The target is the Toprim domain of recombination protein RecR from Flavobacterium johnsoniae: QTICVVEDIRDVMAIENTGQYKGIYHVLGGKISPIEGVGPSQLNISSLVEKVKSGKVVEIIFALSSTMEGDTTNFYIYKQIAESEIIISTIARGIS

The starting binder is a nanobody: EVQLVESGGGLVQPGGSLTLSCAASGFTSSPDIYAWYRQAPGKKRELVAGIIGDRTKRYADSVKGRFTISRDNAKNSVYLQMNSLRAEDTAVYYCAAEVFDAERGEMLYYWGQGTLVTVSS

Computed backbone of the complex, before any changes:
Amino acid sequence: QTICVVEDIRDVMAIENTGQYKGIYHVLGGKISPIEGVGPSQLNISSLVEKVKSGKVVEIIFALSSTMEGDTTNFYIYKQIAESEIIISTIARGIS
Amino acid sequence: EVQLVESGGGLVQPGGSLTLSCAASGFTSSPDIYAWYRQAPGKKRELVAGIIGDRTKRYADSVKGRFTISRDNAKNSVYLQMNSLRAEDTAVYYCAAEVFDAERGEMLYYWGQGTLVTVSS
Repeated sequence: QTICVVEDIRDVMAIENTGQYKGIYHVLGGKISPIEGVGPSQLNISSLVEKVKSGKVVEIIFALSSTMEGDTTNFYIYKQIAESEIIISTIARGIS
Repeated sequence: EVQLVESGGGLVQPGGSLTLSCAASGFTSSPDIYAWYRQAPGKKRELVAGIIGDRTKRYADSVKGRFTISRDNAKNSVYLQMNSLRAEDTAVYYCAAEVFDAERGEMLYYWGQGTLVTVSS
């Protein structure tokens, strides 16, 4: 099972429009933001980690913003799943 | 007790340089992420520069090529070298640290009190 991790549902629409991805999505509902006071517990991160630890996930694709907040979110999720036997990849998100 | 203490702010002429320092103390483990934010009068606080681990640096477009973030883990410090300063760089600059709490699976955030930078002729 391949999961593409995105910030919000609009990202799903953008990726679907490419026609190049056939897997499922995990929508976080935002990004880690010290300024806005948004931490990991306010996002759909624990459910993603549980999916990975269940052993049904073969690959995670991070499709988060190319910003400090997107990189922070990526870093946090990676730290939670790095010991798992899965393929981890990243696609660049240059959309404003 | 965790503390972040900024220093190095002041009055400088346009085109000048300043180095901001942020001394971190009281952490049980070195912060994973340091960042500098700034808040100008009447504006929202905005990211200036961030460093994740030792490898990844990000800059606001308005400061790219002029500012450099760095860290010295032996001194538990993070720095912002500011060159070619402009009037629009006038702001209170805040140091922030983010620590991964492995026991709880959370990120912990810490803020300094800020240091004022004024760019004026």

The site comprises a largely helical stretch of the target, from S66 to Q80, and a segment of loop and short helix around P34 and P40. The binder's CDR1 and CDR2 loops meet the former, while CDR3 and the framework touch both. Numbering is sequential along each chain and follows no antibody scheme. All structures and binding effects described here are computed rather than measured.

The first candidate, I33->T, alters a CDR1 isoleucine that rests on target T72. Relative to the starting design, it is predicted to be a far poorer binder. No reliable pose emerges, so the new contacts are unknown, but threonine is plausibly too small or too polar here.

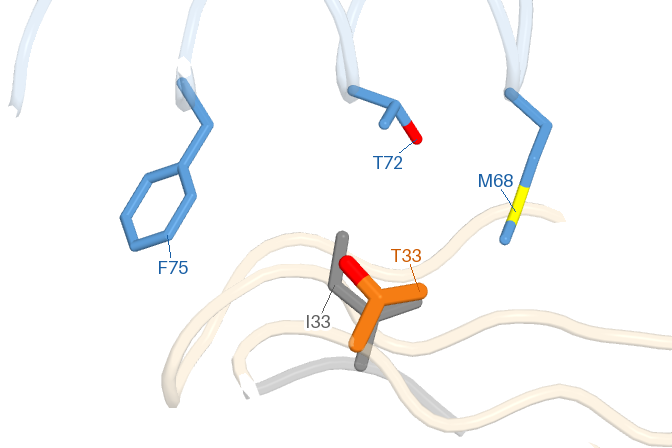
I33->T near target M68, T72 and F75, with the old side chain gray, the new one orange and target residues blue. Here and below, any dashes link polar atoms that lie close in one sampled model; the text counts only contacts that most of the models share.

M107->L replaces a CDR3 methionine lying against target P40 and Y76. Introducing it brings no appreciable shift in predicted binding, and it is not retained. Leucine keeps both contacts and adds target I32, so one hydrophobic side chain apparently substitutes for the other in this setting.

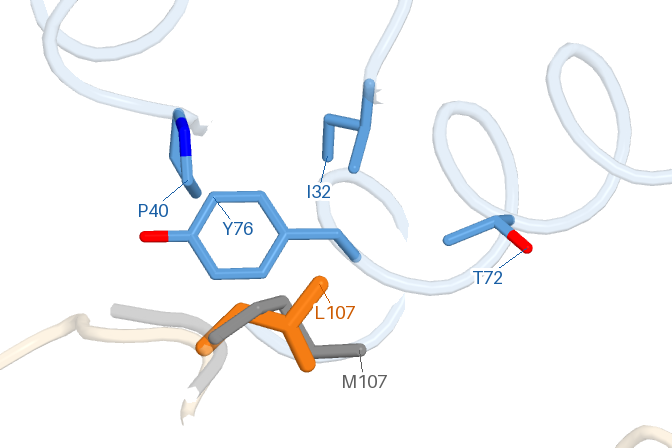
M107->L with target I32, P40, T72 and Y76.

R55->V + A102->Y changes a CDR2 and a CDR3 residue, neither in steady contact with the target. The pair is computed to enhance affinity and gives the best design so far. V55 makes no lasting contact, whereas Y102 lies against target Y76, K79 and Q80. Binder G105 trades its hydrogen bond to target Y76 for bonds to S41, and binder R45 and M107 lose contact with target I35 and Y76, respectively. The new ring is the likelier cause of the gain, although neither change is tested alone.

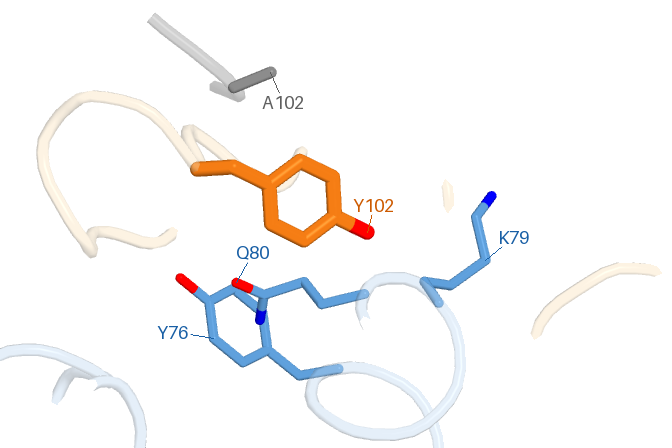
A102->Y with target Y76, K79 and Q80, the old binder laid onto the new pose.

Y109->D replaces a CDR3 tyrosine that sits on target P34. Relative to the best design so far, the modelled binder is equivalent, and the change is set aside. Aspartate only grazes the proline, but binder E98 now packs against it, perhaps compensating.

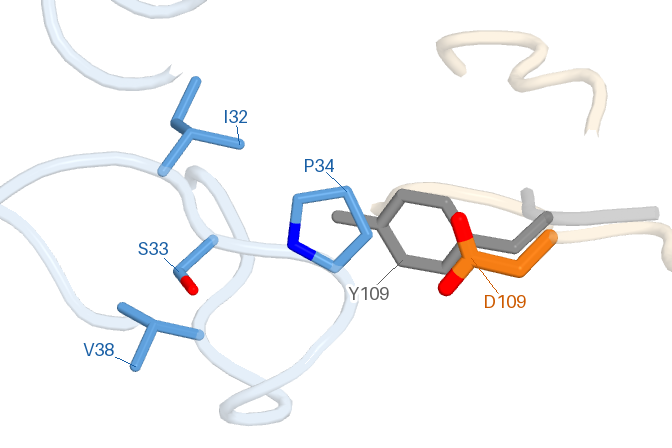
Y109->D with target I32, S33, P34 and V38.

Y109->V replaces the same tyrosine on target P34. The result is an improvement in predicted binding, and the change is carried forward. Valine holds the proline contact, binder E98 joins it, and binder W111 reaches target I35. A compact nonpolar group may suit the proline ring better than a bulky or charged one.

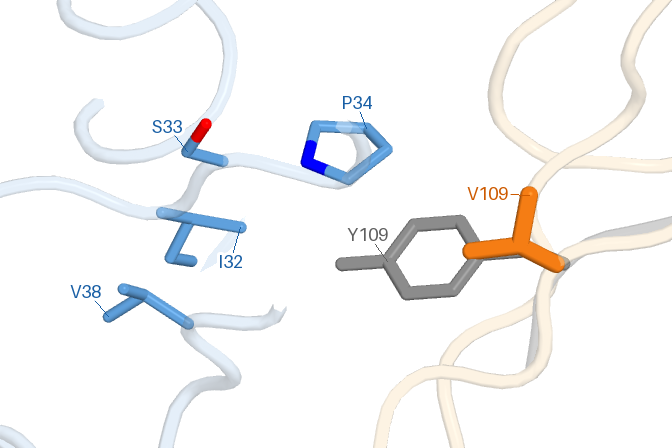
Y109->V with target I32, S33, P34 and V38.

F100->M + E106->I alters two CDR3 residues: F100 contacts target I32, P40, T72, F75 and Y76, while E106 merely brushes P40. The pair is predicted to reduce affinity and is dropped. M100 retains only target F75 and Y76, and I106 skims P40 and Y76. Losing a ring that bridges both parts of the site is a plausible cause, though the two effects cannot be separated.

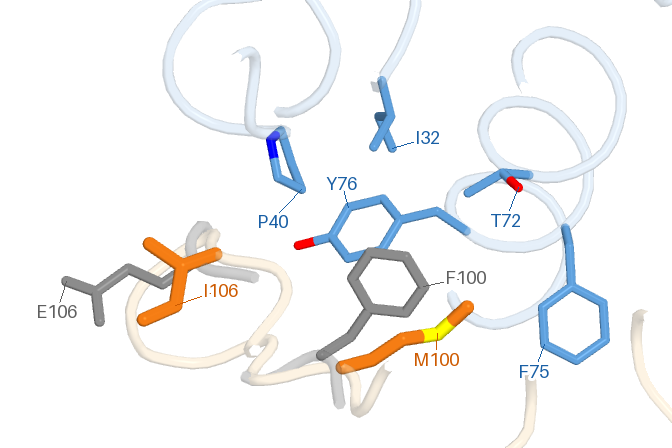
F100->M + E106->I with target I32, P40, T72, F75 and Y76.

E98->V replaces the CDR3 glutamate that leans on target P34. Compared with the best design so far, it makes a better predicted binder and is kept. Valine touches the same proline, probably sparing the cost of holding a charge against a nonpolar surface. Nearby, binder M107 moves from target I32 to G37 and G39, while binder F100 and W111 lose target F75 and I35, respectively.

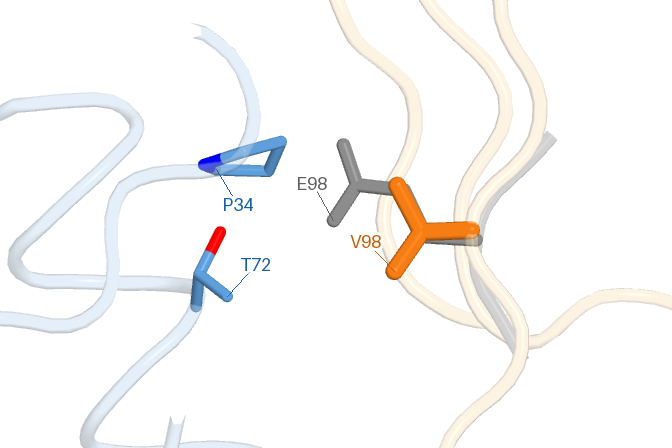
E98->V with target P34 and T72.

R104->E reverses the charge of a CDR3 residue that scarcely reaches target S41. Introducing it leaves computed binding about the same, so arginine stays. Glutamate is equally peripheral, suggesting that charge matters little here.

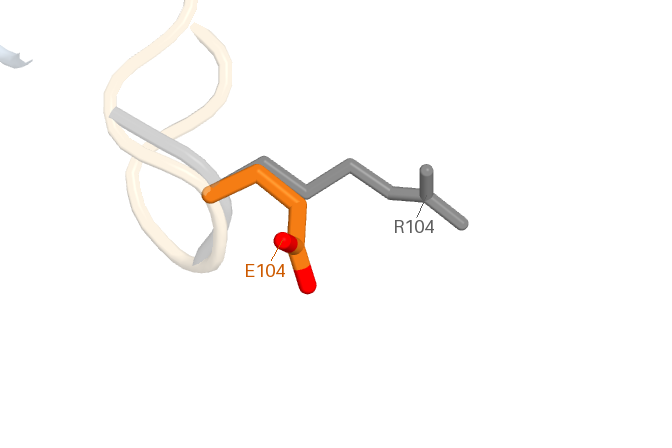
R104->E, with no target residue close enough to be drawn.

R58->N replaces a CDR2 arginine that lies along target S66, T67 and M68 and forms a salt bridge with D71. The change is modelled as affinity-neutral and is not adopted. Asparagine still touches target M68 and hydrogen bonds to D71 and the S66 backbone, which may make up for the lost salt bridge.

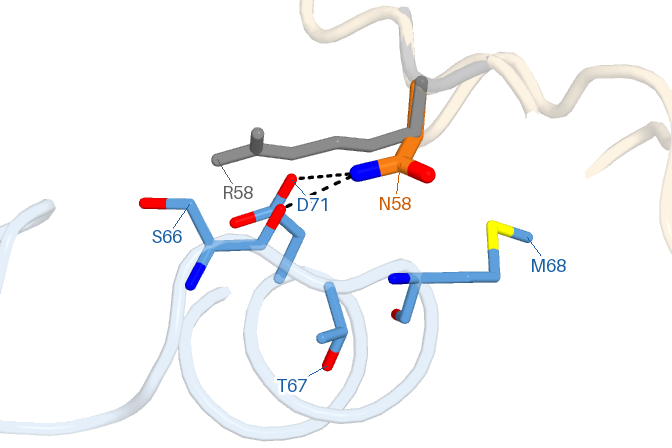
R58->N with target S66, T67, M68 and D71.

F100->I exchanges the CDR3 ring that now contacts target I32, P40, T72 and Y76. Against the best design so far, this is a far poorer predicted binder, and phenylalanine stays. Isoleucine reaches only target Y76. Hydrophobicity alone seems insufficient, since the shorter, branched side chain does not span the same surface.

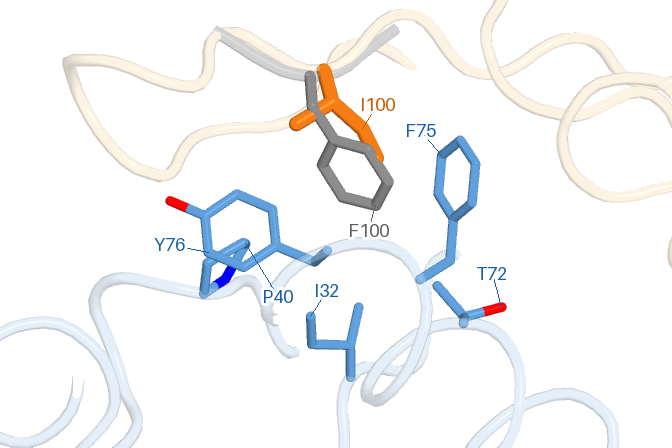
F100->I with target I32, P40, T72, F75 and Y76.

D32->P replaces a CDR1 aspartate resting on target F75. It produces no clear shift in predicted binding and is not kept. Proline preserves that contact, which may be why it is tolerated, and binder W111 regains target I35.

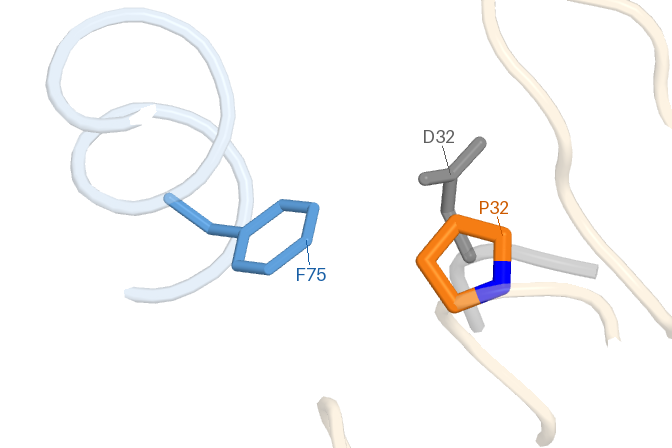
D32->P with target F75.

D32->V changes the same aspartate beside target F75. This variant is computed to reduce affinity and is discarded. Valine also rests on that ring, and binder I33, I52 and W111 gain target M68, T72 and I35, respectively. The contacts do not explain the decline.

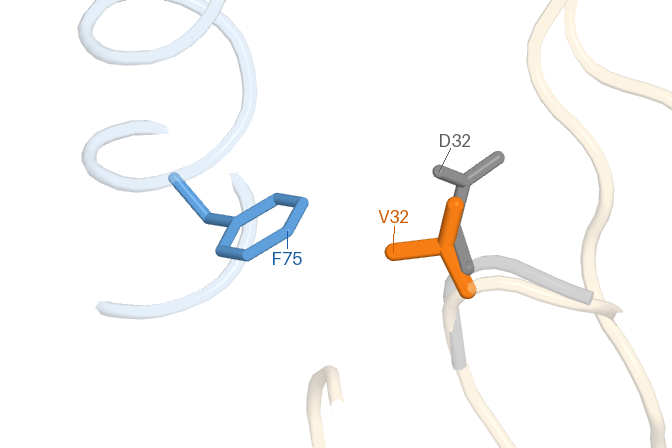
D32->V with target F75.

M107->L returns, with the methionine now lying over target P34, G37 and G39. Relative to the best design so far, it makes a poorer predicted binder and is rejected. Leucine loses target G37, although binder F100 regains target F75 and binder G105 and E106 gain hydrogen bonds to target S41. The same change is neutral in the starting design, so methionine's flexible reach may matter only once it lies along this loop.

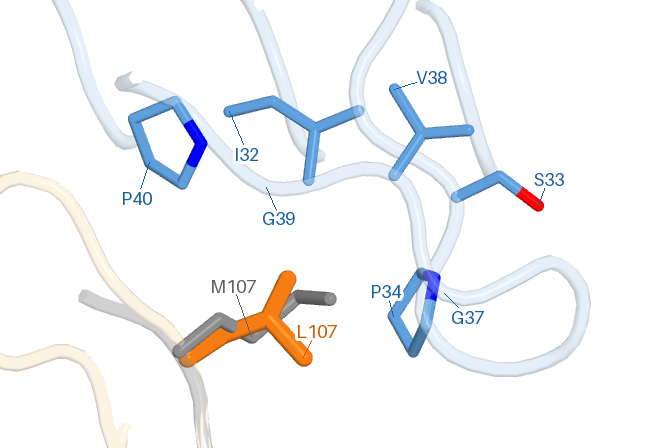
M107->L with target residues including P34, G37, G39 and P40.

R58->W replaces the CDR2 arginine that covers target S66, T67 and M68 and pairs with D71. What follows is a decline in predicted binding, so arginine remains. Tryptophan touches only target T67 and M68. Arginine and asparagine both give target D71 a polar partner, and its absence probably accounts for the difference.

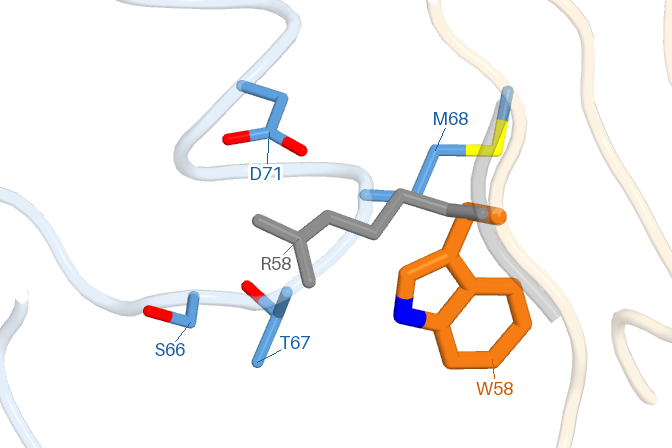
R58->W with target S66, T67, M68 and D71.

I52->V shortens a CDR2 side chain set among target M68, D71 and F75. The change is affinity-neutral in the model and is not retained. Valine meets the same residues, so the extra carbon appears dispensable.

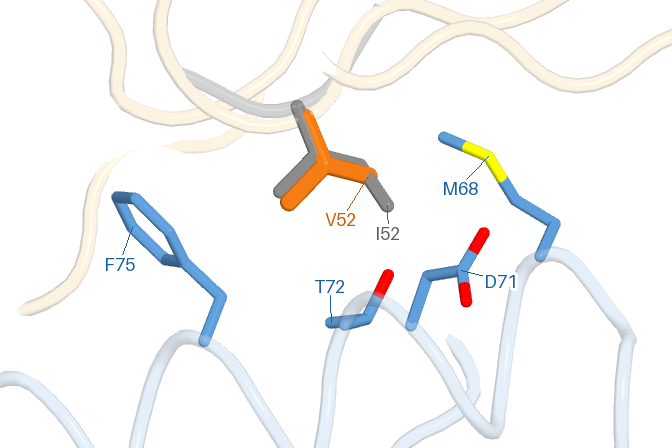
I52->V with target M68, D71, T72 and F75.

S30->D alters a CDR1 serine with no lasting target contact. It is predicted to bind about as well as the best design so far, which stands. Aspartate likewise stays clear of the target, consistent with a position outside the interface.

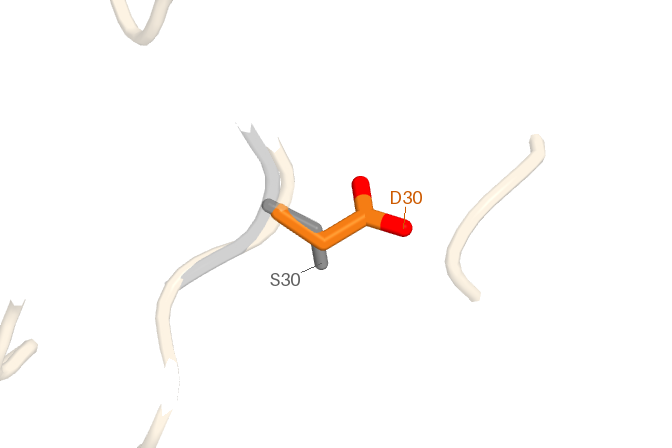
S30->D, with no target residue near enough to be shown.

T56->S removes a methyl group from a CDR2 residue that touches target D71. Introducing it yields no real shift in computed binding, and threonine stays. Serine only grazes the aspartate, suggesting that this contact contributes little.

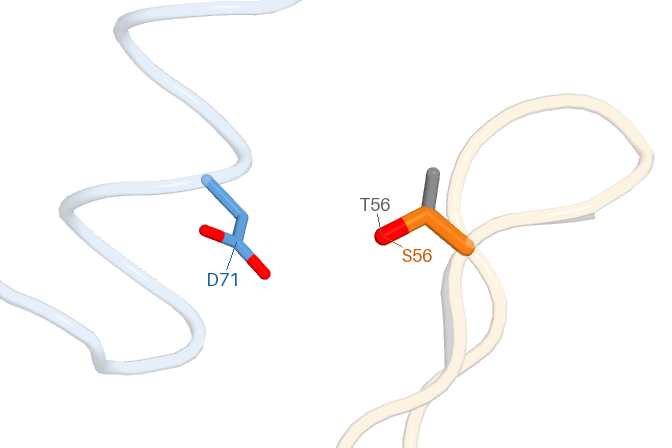
T56->S with target D71.

F100->W + Y102->Q changes two CDR3 rings, the first lying on target I32, P40, T72 and Y76, the second on Y76, K79 and Q80. The pair is predicted to reduce affinity greatly and is dropped. W100 keeps only target P40 and Y76, and Q102 makes no stable contact, while binder D32 gains a salt bridge to target K79. An oversized ring at 100, lost packing at 102, or both may be responsible.

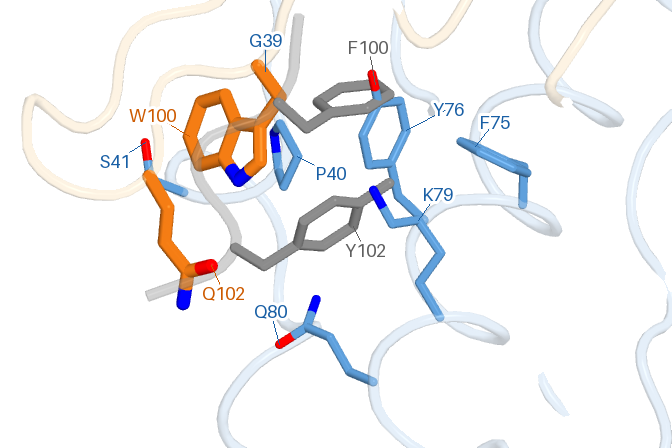
F100->W + Y102->Q with target residues including P40, Y76, K79 and Q80.

Y102->F removes the hydroxyl from the CDR3 ring on target Y76, K79 and Q80. Relative to the best design so far, it gives an equivalent predicted binder, and tyrosine stays. Phenylalanine keeps those contacts, and binder F100 regains target F75. The ring therefore seems to matter more than its hydroxyl.

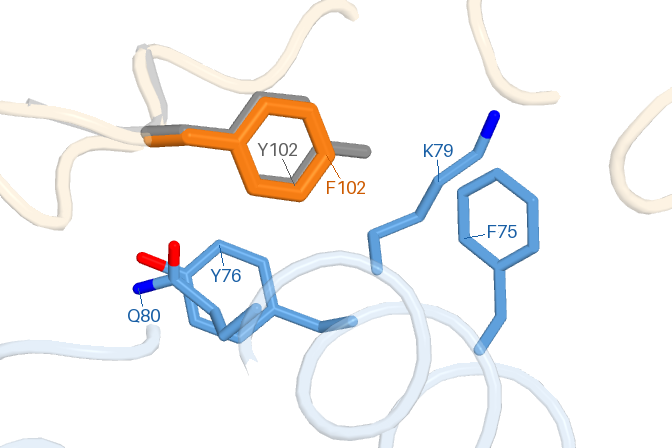
Y102->F with target F75, Y76, K79 and Q80.

The best design overall carries R55->V + E98->V + A102->Y + Y109->V. Its interface is modelled with confidence, and it is predicted to bind far better than the start.

Its sequence is: EVQLVESGGGLVQPGGSLTLSCAASGFTSSPDIYAWYRQAPGKKRELVAGIIGDVTKRYADSVKGRFTISRDNAKNSVYLQMNSLRAEDTAVYYCAAVVFDYERGEMLVYWGQGTLVTVSS

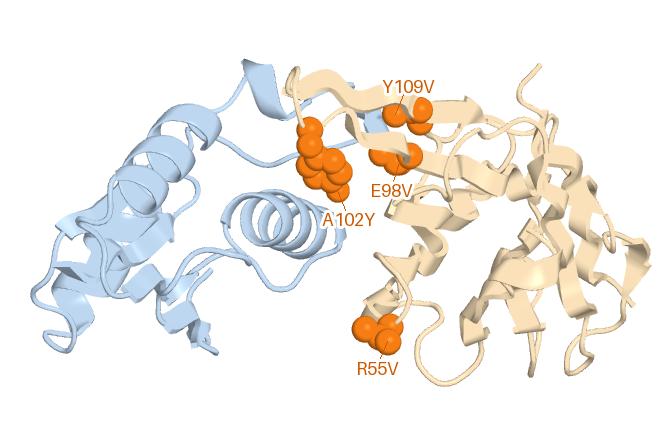
The whole final complex, with the target pale blue, the binder pale orange and side chains that differ from the start as orange spheres.

Against this target, the predictions favor a CDR3 with a largely nonpolar contact face. Binder position 100 does best with phenylalanine, which links target I32 and P40 to T72 and Y76. At 102, tyrosine or phenylalanine covers target Y76, K79 and Q80, although the gain is seen only together with R55->V. Valines at 98 and 109 suit target P34, and with them in place methionine is preferred to leucine at 107, along target G37 and G39.

Outside CDR3, the predictions favor isoleucine at binder position 33 against target T72, isoleucine or valine at 52, and arginine or asparagine at 58 as a polar partner for target D71. Binder positions 30, 56 and 104 tolerate the changes tried. The changes to avoid are chiefly threonine at 33, isoleucine at 100 and F100->W + Y102->Q, followed by tryptophan at 58, valine at 32 and F100->M + E106->I.